Interviewer: The target is a bacterial four-helix bundle protein, and the binder is an antibody Fv, numbered sequentially along each chain.

Target: MALIVSFRDLDVYKLAREQAWRIFTITKLFPKEERYSLTDQIRRSSRAVDALIAEAWARRRYRAAFVNKINEAMGEAMETQAWLDQAYDCRYLDREQHHELDGAWQHIGAMLNKMIDRADDFCKVSRK

Starting design: VH: QVQLKESGPGLVAPSQSLSITCTVSGFSLILHGVNWVRQPPGKGLEWLGMISLDGDEDYNSALKSRLSISKDNSKSQVFLKMNSLHTDDTARYYCARDYLLSMNYWGQGTTLTVSS VL: DIQMTQSPASLSASVGETVTITCRASGNIDDSVAWYQQKQGKSPQLLVYYADYLADGVPSRFSGSGSGTQYSLKINSLQPEDFGSYYCQHSRIVPYTFGGGTKLEIK

The two are predicted to dock like this:
Amino acid sequence: MALIVSFRDLDVYKLAREQAWRIFTITKLFPKEERYSLTDQIRRSSRAVDALIAEAWARRRYRAAFVNKINEAMGEAMETQAWLDQAYDCRYLDREQHHELDGAWQHIGAMLNKMIDRADDFCKVSRK
Amino acid sequence: QVQLKESGPGLVAPSQSLSITCTVSGFSLILHGVNWVRQPPGKGLEWLGMISLDGDEDYNSALKSRLSISKDNSKSQVFLKMNSLHTDDTARYYCARDYLLSMNYWGQGTTLTVSS
Amino acid sequence: DIQMTQSPASLSASVGETVTITCRASGNIDDSVAWYQQKQGKSPQLLVYYADYLADGVPSRFSGSGSGTQYSLKINSLQPEDFGSYYCQHSRIVPYTFGGGTKLEIK
């Protein structure tokens, strides 16, 4: 029963990767004066989630290291939500776009929290 | 508002090819992926495949050799192509908008009958 | 491939009753399951995703639960509009297979 053999097989990685692409795509529509501010910040935070999940996977022999990296990924997901609020306030996103994007990052955060709660399962699942 | 509409040939002979078009409105294909699902008469749902917002494709492994999914972002269209049709391919074919690997908006579906 | 075994295949119940529909996955799906309702002659509609998150506009009498390989959809206080077919689907690994369905009929 080894259905997960790579961090790429994790549902949360797949979703975070897709959602970071959505951020990249929608931010192409943001004004160019945001290029080195809001656009840069939200692209950085959204992309960081994937990288932190991959790093946590690599460190799962050490439960505390795994949990710490997943917790950092949760922080970046929430930071992305904060930048989405700013984008909405600036009218770069309409209400539906904001709702759907915010909901997706909230969901990613919830999945990461479940990974922390089940950390022993990931750290024990390394091949015996 | 969000809408998806499938259009296809209706009736096709065995061994021929199928092409169904999903036309979407109320959302952009650069921001959402689209799934294809079929339902034979009186039977359950079968996932066929999807195309992600970035263009990556995934297929049902049992059908992968006969399926092709593509899209045209500028025309808001997603295409399903299936080769070497059998009578068992008779079904209603749906396209559905992806959201978090679930399908939150569905088209009405279009019926395909494969018959001599 | 992961298979979804859905039970029961059919169910009769009265308005006001509470019913539970179950799906068992052939492997761990880590909450990657959605539930759909299909009324006769219509397209499916999303009810629940990721095991227990209610889709927008879905009444709170619907709820999802479960973990690992076993998941359930619960409908409290059935209403006339709840009769129809219900399907689970996993999204753990391609292919994203559906359960066989449950037909919920009025008693």

How does it sit?

Designer: All structures and outcomes here come from computation, not measurement. The antibody lies across a helical face. Its heavy chain covers target Glu18, Trp21, Arg22, Thr25 and Glu100, with heavy Leu100 against target Ala104 and His107. The light chain reaches target Asp11, His99 and the stretch from His107 to Arg118. This is our first template, the design against which replacements are compared.

Interviewer: Take light Asp31 to Tyr with light Ile93 to Ser. Asp31 forms salt bridges with target Lys114 and Arg118, while Ile93 grazes target Leu3.

Designer: The pair is predicted to be tolerated, with little change, and the template stays. Tyr31 rests against Lys114, and Ser93 makes no lasting contact. Ring packing may offset the lost charge pairing.

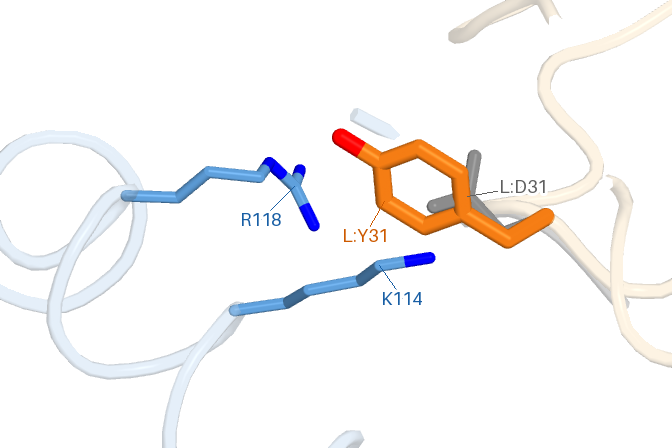
Light Asp31 to Tyr beside target Lys114 and Arg118, with the old side chain gray, the new one orange and target residues blue. The close-ups each come from a single predicted structure, whose polar contacts are dashed; the text counts only contacts that most of the models share.

Interviewer: What about heavy Asp54 to Arg with light Asn28 to Asp? Asp54 lies against target Trp21, and Asn28 brushes target Met1.

Designer: The predicted effect is positive, and both enter the template. Arg54 keeps the Trp21 contact despite approaching the similarly charged target Arg17. Asp28 has no regular partner, and light Asp31 loses Arg118. Arginine may suit tryptophan's aromatic face, though neither replacement is isolated.

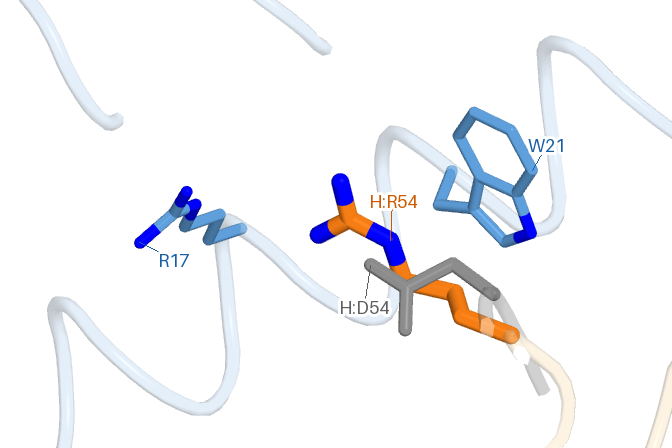
Heavy Asp54 to Arg with target Arg17 and Trp21.

Interviewer: And heavy Ile30 to Leu with heavy Leu53 to Tyr? Ile30 touches target Thr25, and Leu53 meets target Glu18, Trp21 and Arg22.

Designer: These are predicted to be damaging, so neither is kept. Leu30 trades Thr25 for a backbone hydrogen bond to Trp21, and Tyr53 loses Arg22. Hydrogen bonds from heavy Leu31 to Arg22 and heavy His32 to target Glu100 disappear, and Arg54 leaves Trp21. The new shapes probably unsettle a close fit.

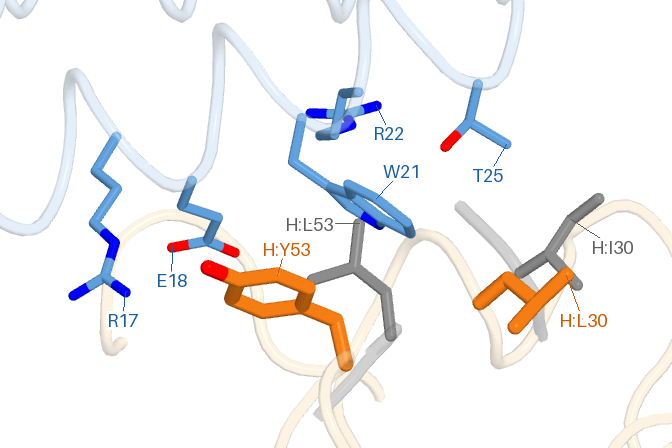
Heavy Leu53 to Tyr and Ile30 to Leu with target Arg17, Glu18, Trp21, Arg22 and Thr25.

Interviewer: Consider light Tyr53 to Lys and light Arg92 to Lys. Tyr53 contacts target His107 and Ala110, and Arg92 pairs with target Asp11.

Designer: Together they are predicted to be advantageous, and the template takes both. Lys92 preserves the salt bridge, while Lys53 has no consistent contact. Light Ser32 loses its hydrogen bond to Asp11, but target Lys114 gains a salt bridge from light Asp30 and a hydrogen bond from light Tyr50. That firmer hold may explain the gain.

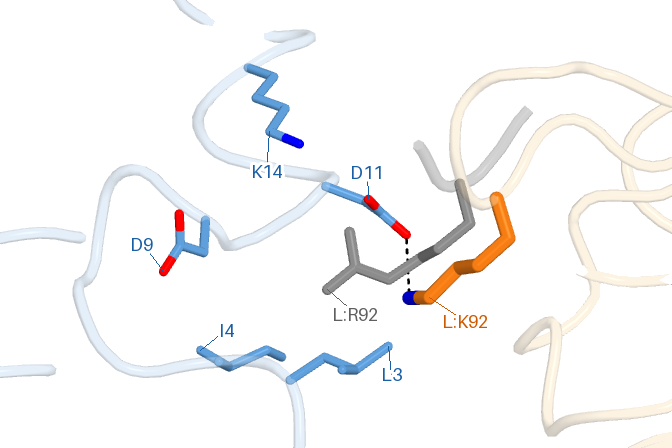
Light Arg92 to Lys with target Leu3, Ile4, Asp9, Asp11 and Lys14.

Interviewer: How about heavy Leu100 to His with heavy Asn104 to Asp? Leu100 sits against target Leu15, Ala104 and His107, and Asn104 skims target Glu100.

Designer: The predicted effect is strongly negative, with no reliable placement of the antibody, so both are dropped. A polar side chain may fit leucine's largely nonpolar patch poorly, and Asp104 could repel Glu100.

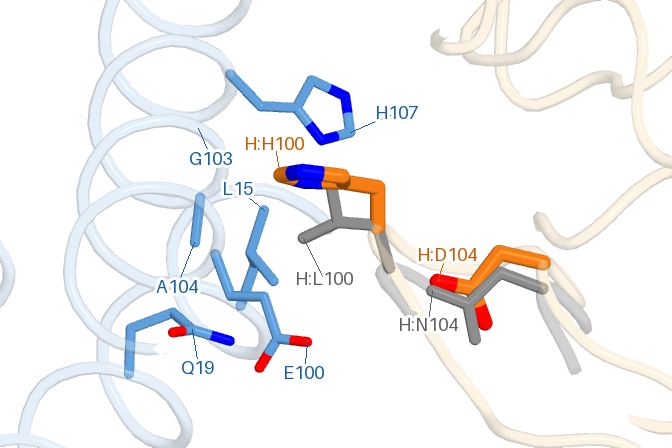
Heavy Leu100 to His and Asn104 to Asp with target Leu15, Gln19, Glu100, Gly103, Ala104 and His107.

Interviewer: Suppose we pair heavy Tyr99 to Ser with heavy Asn104 to His. Tyr99 leans on target Glu100, which Asn104 only just reaches.

Designer: This design is predicted to be damaging, and the template holds. Ser99 hardly reaches Glu100, His104 finds no stable partner, and light Asp56 stops packing against target His99. Serine likely leaves bare the surface that the ring covered.

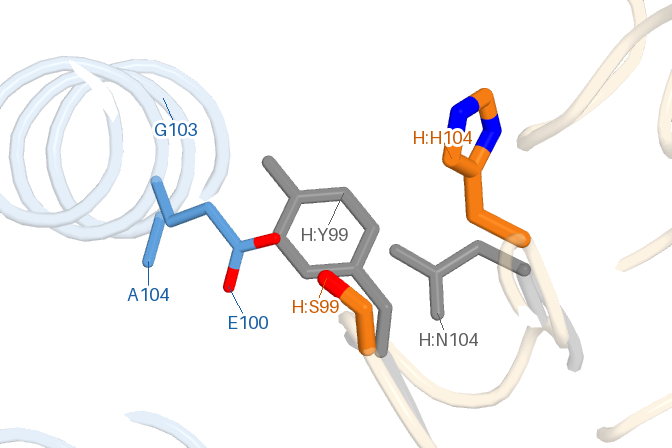
Heavy Tyr99 to Ser and Asn104 to His with target Glu100, Gly103 and Ala104.

Interviewer: What happens with heavy Arg54 to Glu and light Asp31 to Phe? Arg54 lies on target Trp21 near Arg17, and Asp31 pairs with target Lys114.

Designer: They are predicted to be severely damaging and are set aside. No trustworthy binding arrangement emerges. An aromatic residue at light 31 was tolerated in an earlier design, which casts suspicion on losing Arg54, although the template has changed since.

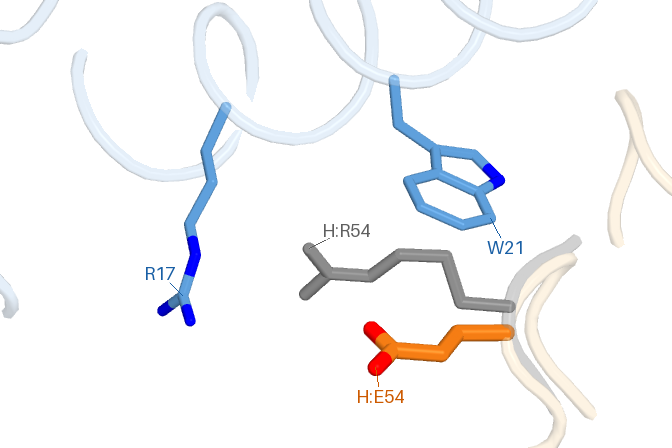
Heavy Arg54 to Glu, laid onto the earlier design's pose, with target Arg17 and Trp21.

Interviewer: Now heavy Leu31 to Val with light Asp56 to Glu. Leu31 touches target Thr25 and hydrogen-bonds through its backbone to target Arg22. Asp56 packs and hydrogen-bonds with target His99.

Designer: Here the predicted effect is negative, and neither carries forward. Val31 keeps the backbone bond but rests on Arg22 instead of Thr25. Glu56 swaps His99 for a salt bridge with target Arg95. Heavy Tyr99 and Asn104 gain hydrogen bonds to target Glu100, and heavy Tyr105 to target Glu96. The Thr25 and His99 contacts may matter more than these gains.

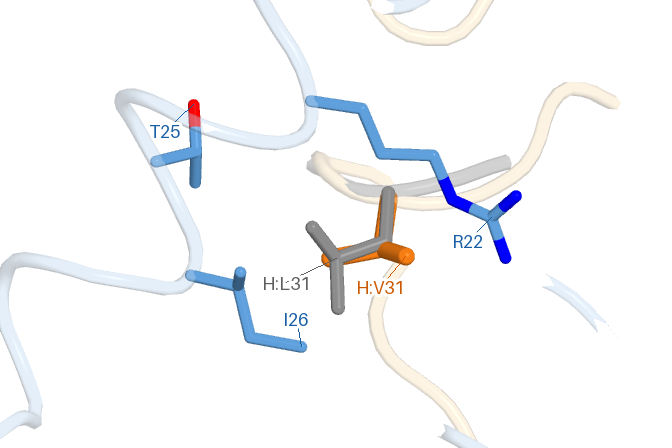
Heavy Leu31 to Val with target Arg22, Thr25 and Ile26.

Interviewer: And heavy His32 to Asp with heavy Asp98 to His? His32 hydrogen-bonds to target Arg22 and Glu100, while Asp98 sits near the similarly charged target Glu18.

Designer: The predicted effect is markedly negative, leaving the template as it is. Asp32 forms a salt bridge with Arg22 but loses Glu100, and His98 has no regular partner. Heavy Arg97 comes close to Arg22, heavy Leu53 loses that residue, and light Tyr50 loses its bond to target Lys114. Histidine can probably link oppositely charged neighbours in a way aspartate cannot.

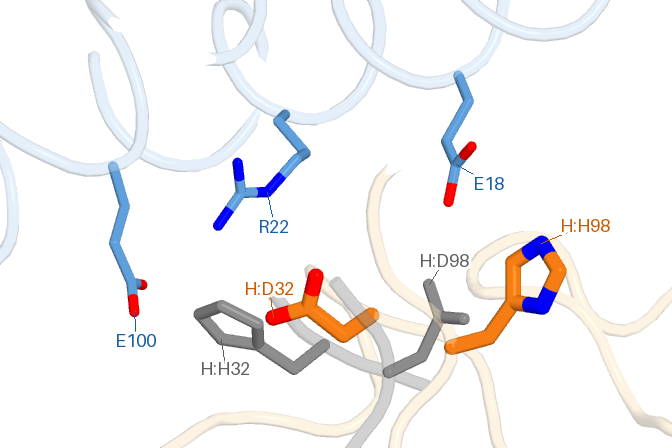
Heavy His32 to Asp and Asp98 to His with target Glu18, Arg22 and Glu100.

Interviewer: Take heavy Tyr99 to Asp and light Tyr50 to Asp. Tyr99 covers target Glu100. Tyr50 contacts target His107 and Met111 and hydrogen-bonds to Lys114.

Designer: Both are discarded, as the pair is predicted to be highly damaging. The modelled complex becomes uncertain. Small acids probably cannot replace the rings' broad packing, and Asp99 would face another acid.

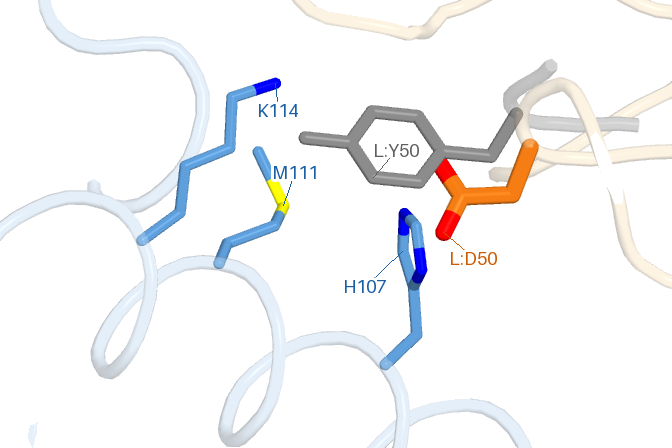
Light Tyr50 to Asp, laid onto the earlier design's pose, with target His107, Met111 and Lys114.

Interviewer: What of heavy Arg54 to Ser, at target Trp21, with heavy Leu100 to Asn, at target Leu15, Ala104 and His107?

Designer: The predicted effect is sharply negative, with no dependable fit, and the template stands. Both put smaller or more polar side chains where packing occurs, so either could be responsible.

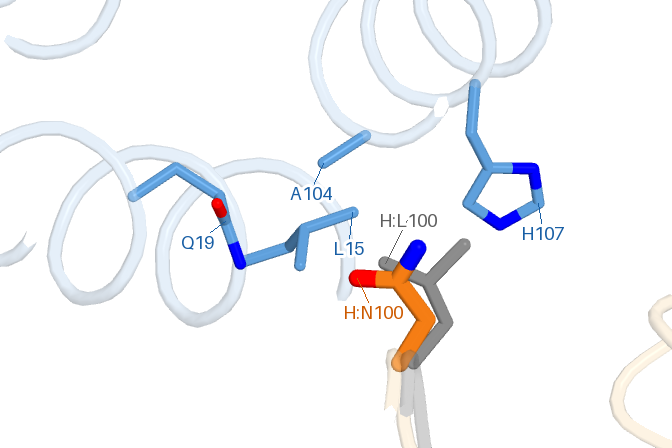
Heavy Leu100 to Asn, laid onto the earlier design's pose, with target Leu15, Gln19, Ala104 and His107.

Interviewer: How do heavy His32 to Tyr and heavy Arg54 to Asp fare? His32 links target Arg22 and Glu100, and Arg54 meets target Trp21.

Designer: They are predicted to be very damaging and are not kept. The antibody finds no convincing position. The starting design docks with Asp54, so that reversal is unlikely to explain everything. Tyrosine may be too large for histidine's place.

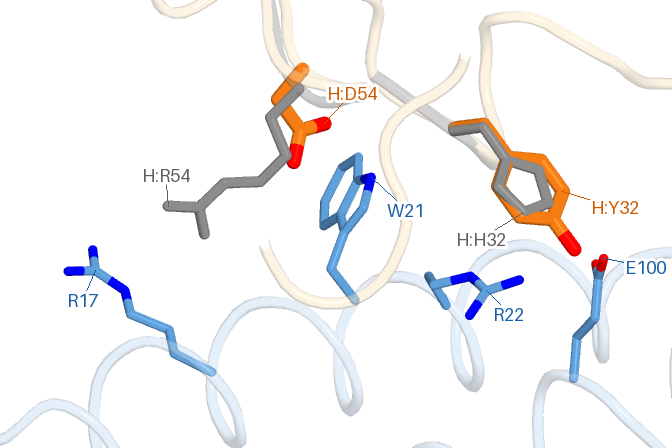
Heavy Arg54 to Asp and His32 to Tyr, laid onto the earlier design's pose, with target Arg17, Trp21, Arg22 and Glu100.

Interviewer: Consider heavy Leu53 to Ile with light Lys53 to Ile. The leucine spans target Glu18, Trp21 and Arg22, while the lysine has no fixed partner.

Designer: A negative effect is predicted, so the template remains. Heavy Ile53 keeps only Trp21, and light Ile53 brushes target His107. Heavy Tyr99 gains a bond to the backbone of target Glu100, but light Tyr50 loses its bond to target Lys114. As with tyrosine at heavy 53, Arg22 slips away, suggesting that leucine's shape matters.

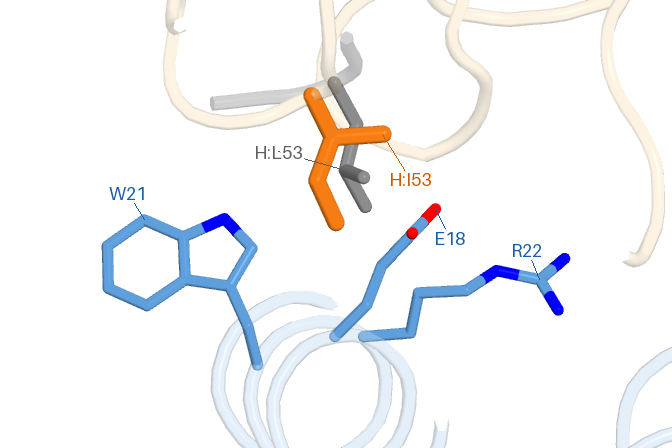
Heavy Leu53 to Ile with target Glu18, Trp21 and Arg22.

Interviewer: And heavy Arg54 to Met, at target Trp21, with light Asp31 to Ser, at target Lys114?

Designer: For this pair the predicted effect is strongly negative, and neither stays. No credible arrangement is found. Methionine has length but lacks arginine's flat, charged end, and serine cannot form the salt bridge. Either loss may count.

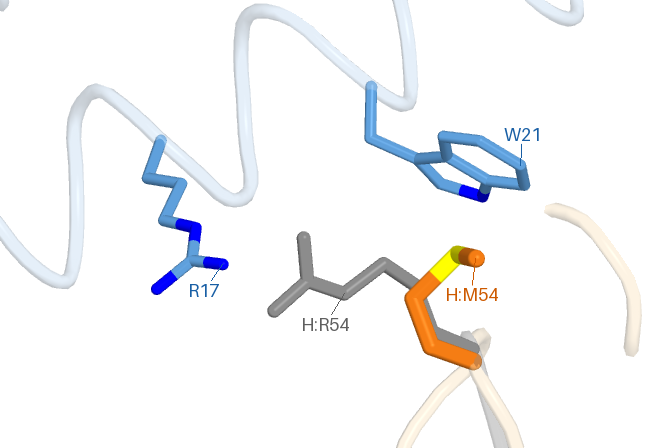
Heavy Arg54 to Met, laid onto the earlier design's pose, with target Arg17 and Trp21.

Interviewer: What about heavy Leu31 to Gln with heavy Arg54 to Glu? Leu31 contacts target Arg22 and Thr25, and Arg54 contacts target Trp21.

Designer: This is predicted to be severely damaging and is dropped, again without a reliable placement. Glu54 might be expected to attract target Arg17, yet both designs containing it fare badly. Glutamine may also suit Thr25 less well than leucine does.

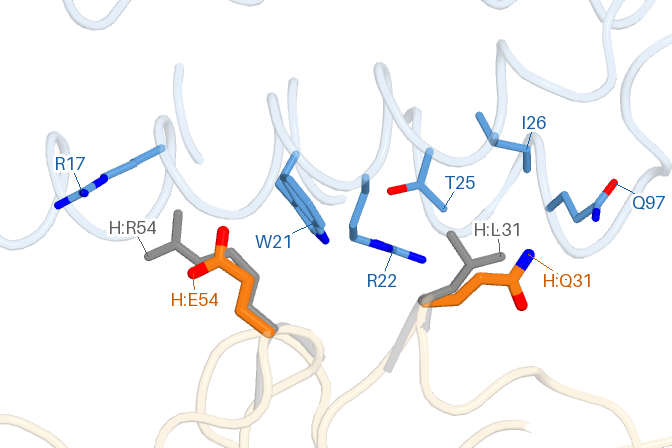
Heavy Arg54 to Glu and Leu31 to Gln, laid onto the earlier design's pose, with target Arg17, Trp21, Arg22, Thr25, Ile26 and Gln97.

Interviewer: Take heavy Arg97 to Ser with heavy Asp98 to Phe. Arg97 forms a salt bridge with target Glu100, and Asp98 lies near target Glu18.

Designer: The predicted effect is large and negative, so neither is adopted. The antibody shifts, and neither new residue holds a contact. Heavy Tyr99 and light Ser32 gain hydrogen bonds, but light Tyr50 loses its bond to target Lys114, and light Asp56 its packing with target His99. Losing the salt bridge plausibly removes an anchor, though Asp98 may also support the loop.

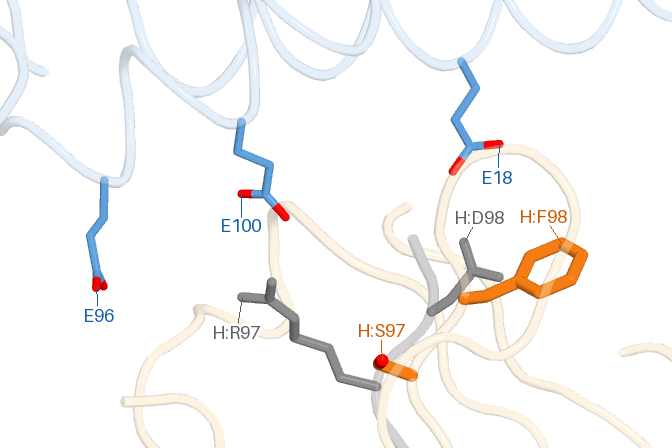
Heavy Arg97 to Ser and Asp98 to Phe with target Glu18, Glu96 and Glu100.

Interviewer: Which design comes out best overall?

Designer: The template carrying heavy Asp54 to Arg and light Asn28 to Asp, Tyr53 to Lys and Arg92 to Lys. Its predicted advantage over the start is large, with moderate confidence in the interface.

Final design: VH: QVQLKESGPGLVAPSQSLSITCTVSGFSLILHGVNWVRQPPGKGLEWLGMISLRGDEDYNSALKSRLSISKDNSKSQVFLKMNSLHTDDTARYYCARDYLLSMNYWGQGTTLTVSS VL: DIQMTQSPASLSASVGETVTITCRASGDIDDSVAWYQQKQGKSPQLLVYYADKLADGVPSRFSGSGSGTQYSLKINSLQPEDFGSYYCQHSKIVPYTFGGGTKLEIK

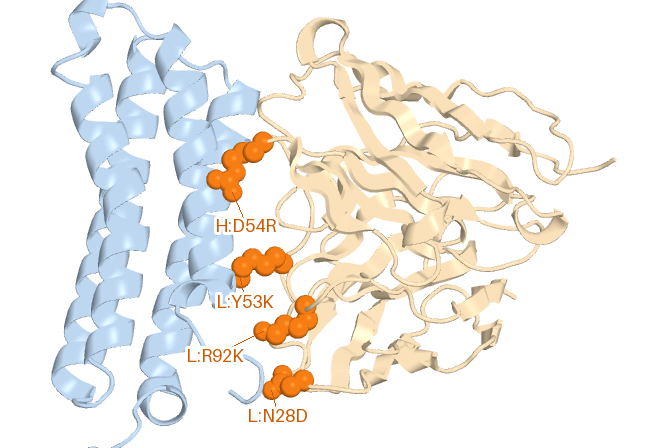
The whole final complex, with the target pale blue, the binder pale orange and side chains that differ from the start as orange spheres.

Interviewer: What does this target want from a binder?

Designer: Bearing in mind that every replacement came with another, the predictions favor heavy Arg54 and Leu53 at target Trp21, and nonpolar heavy Ile30 and Leu31 at target Thr25. Around target Glu100 they favor heavy His32, which also reaches target Arg22, the positive heavy Arg97 and the aromatic heavy Tyr99. Heavy Leu100 and light Tyr50 supply hydrophobic and aromatic packing around target His107.

On the light chain they favor the acidic Asp30 and Asp31 facing target Lys114, the short Asp56 at target His99, and the positive Lys92 at target Asp11. They disfavor small or polar substitutes for the packing residues, reshaping the leucines, and removing heavy Arg54 or Asp98 merely because a similar charge lies nearby.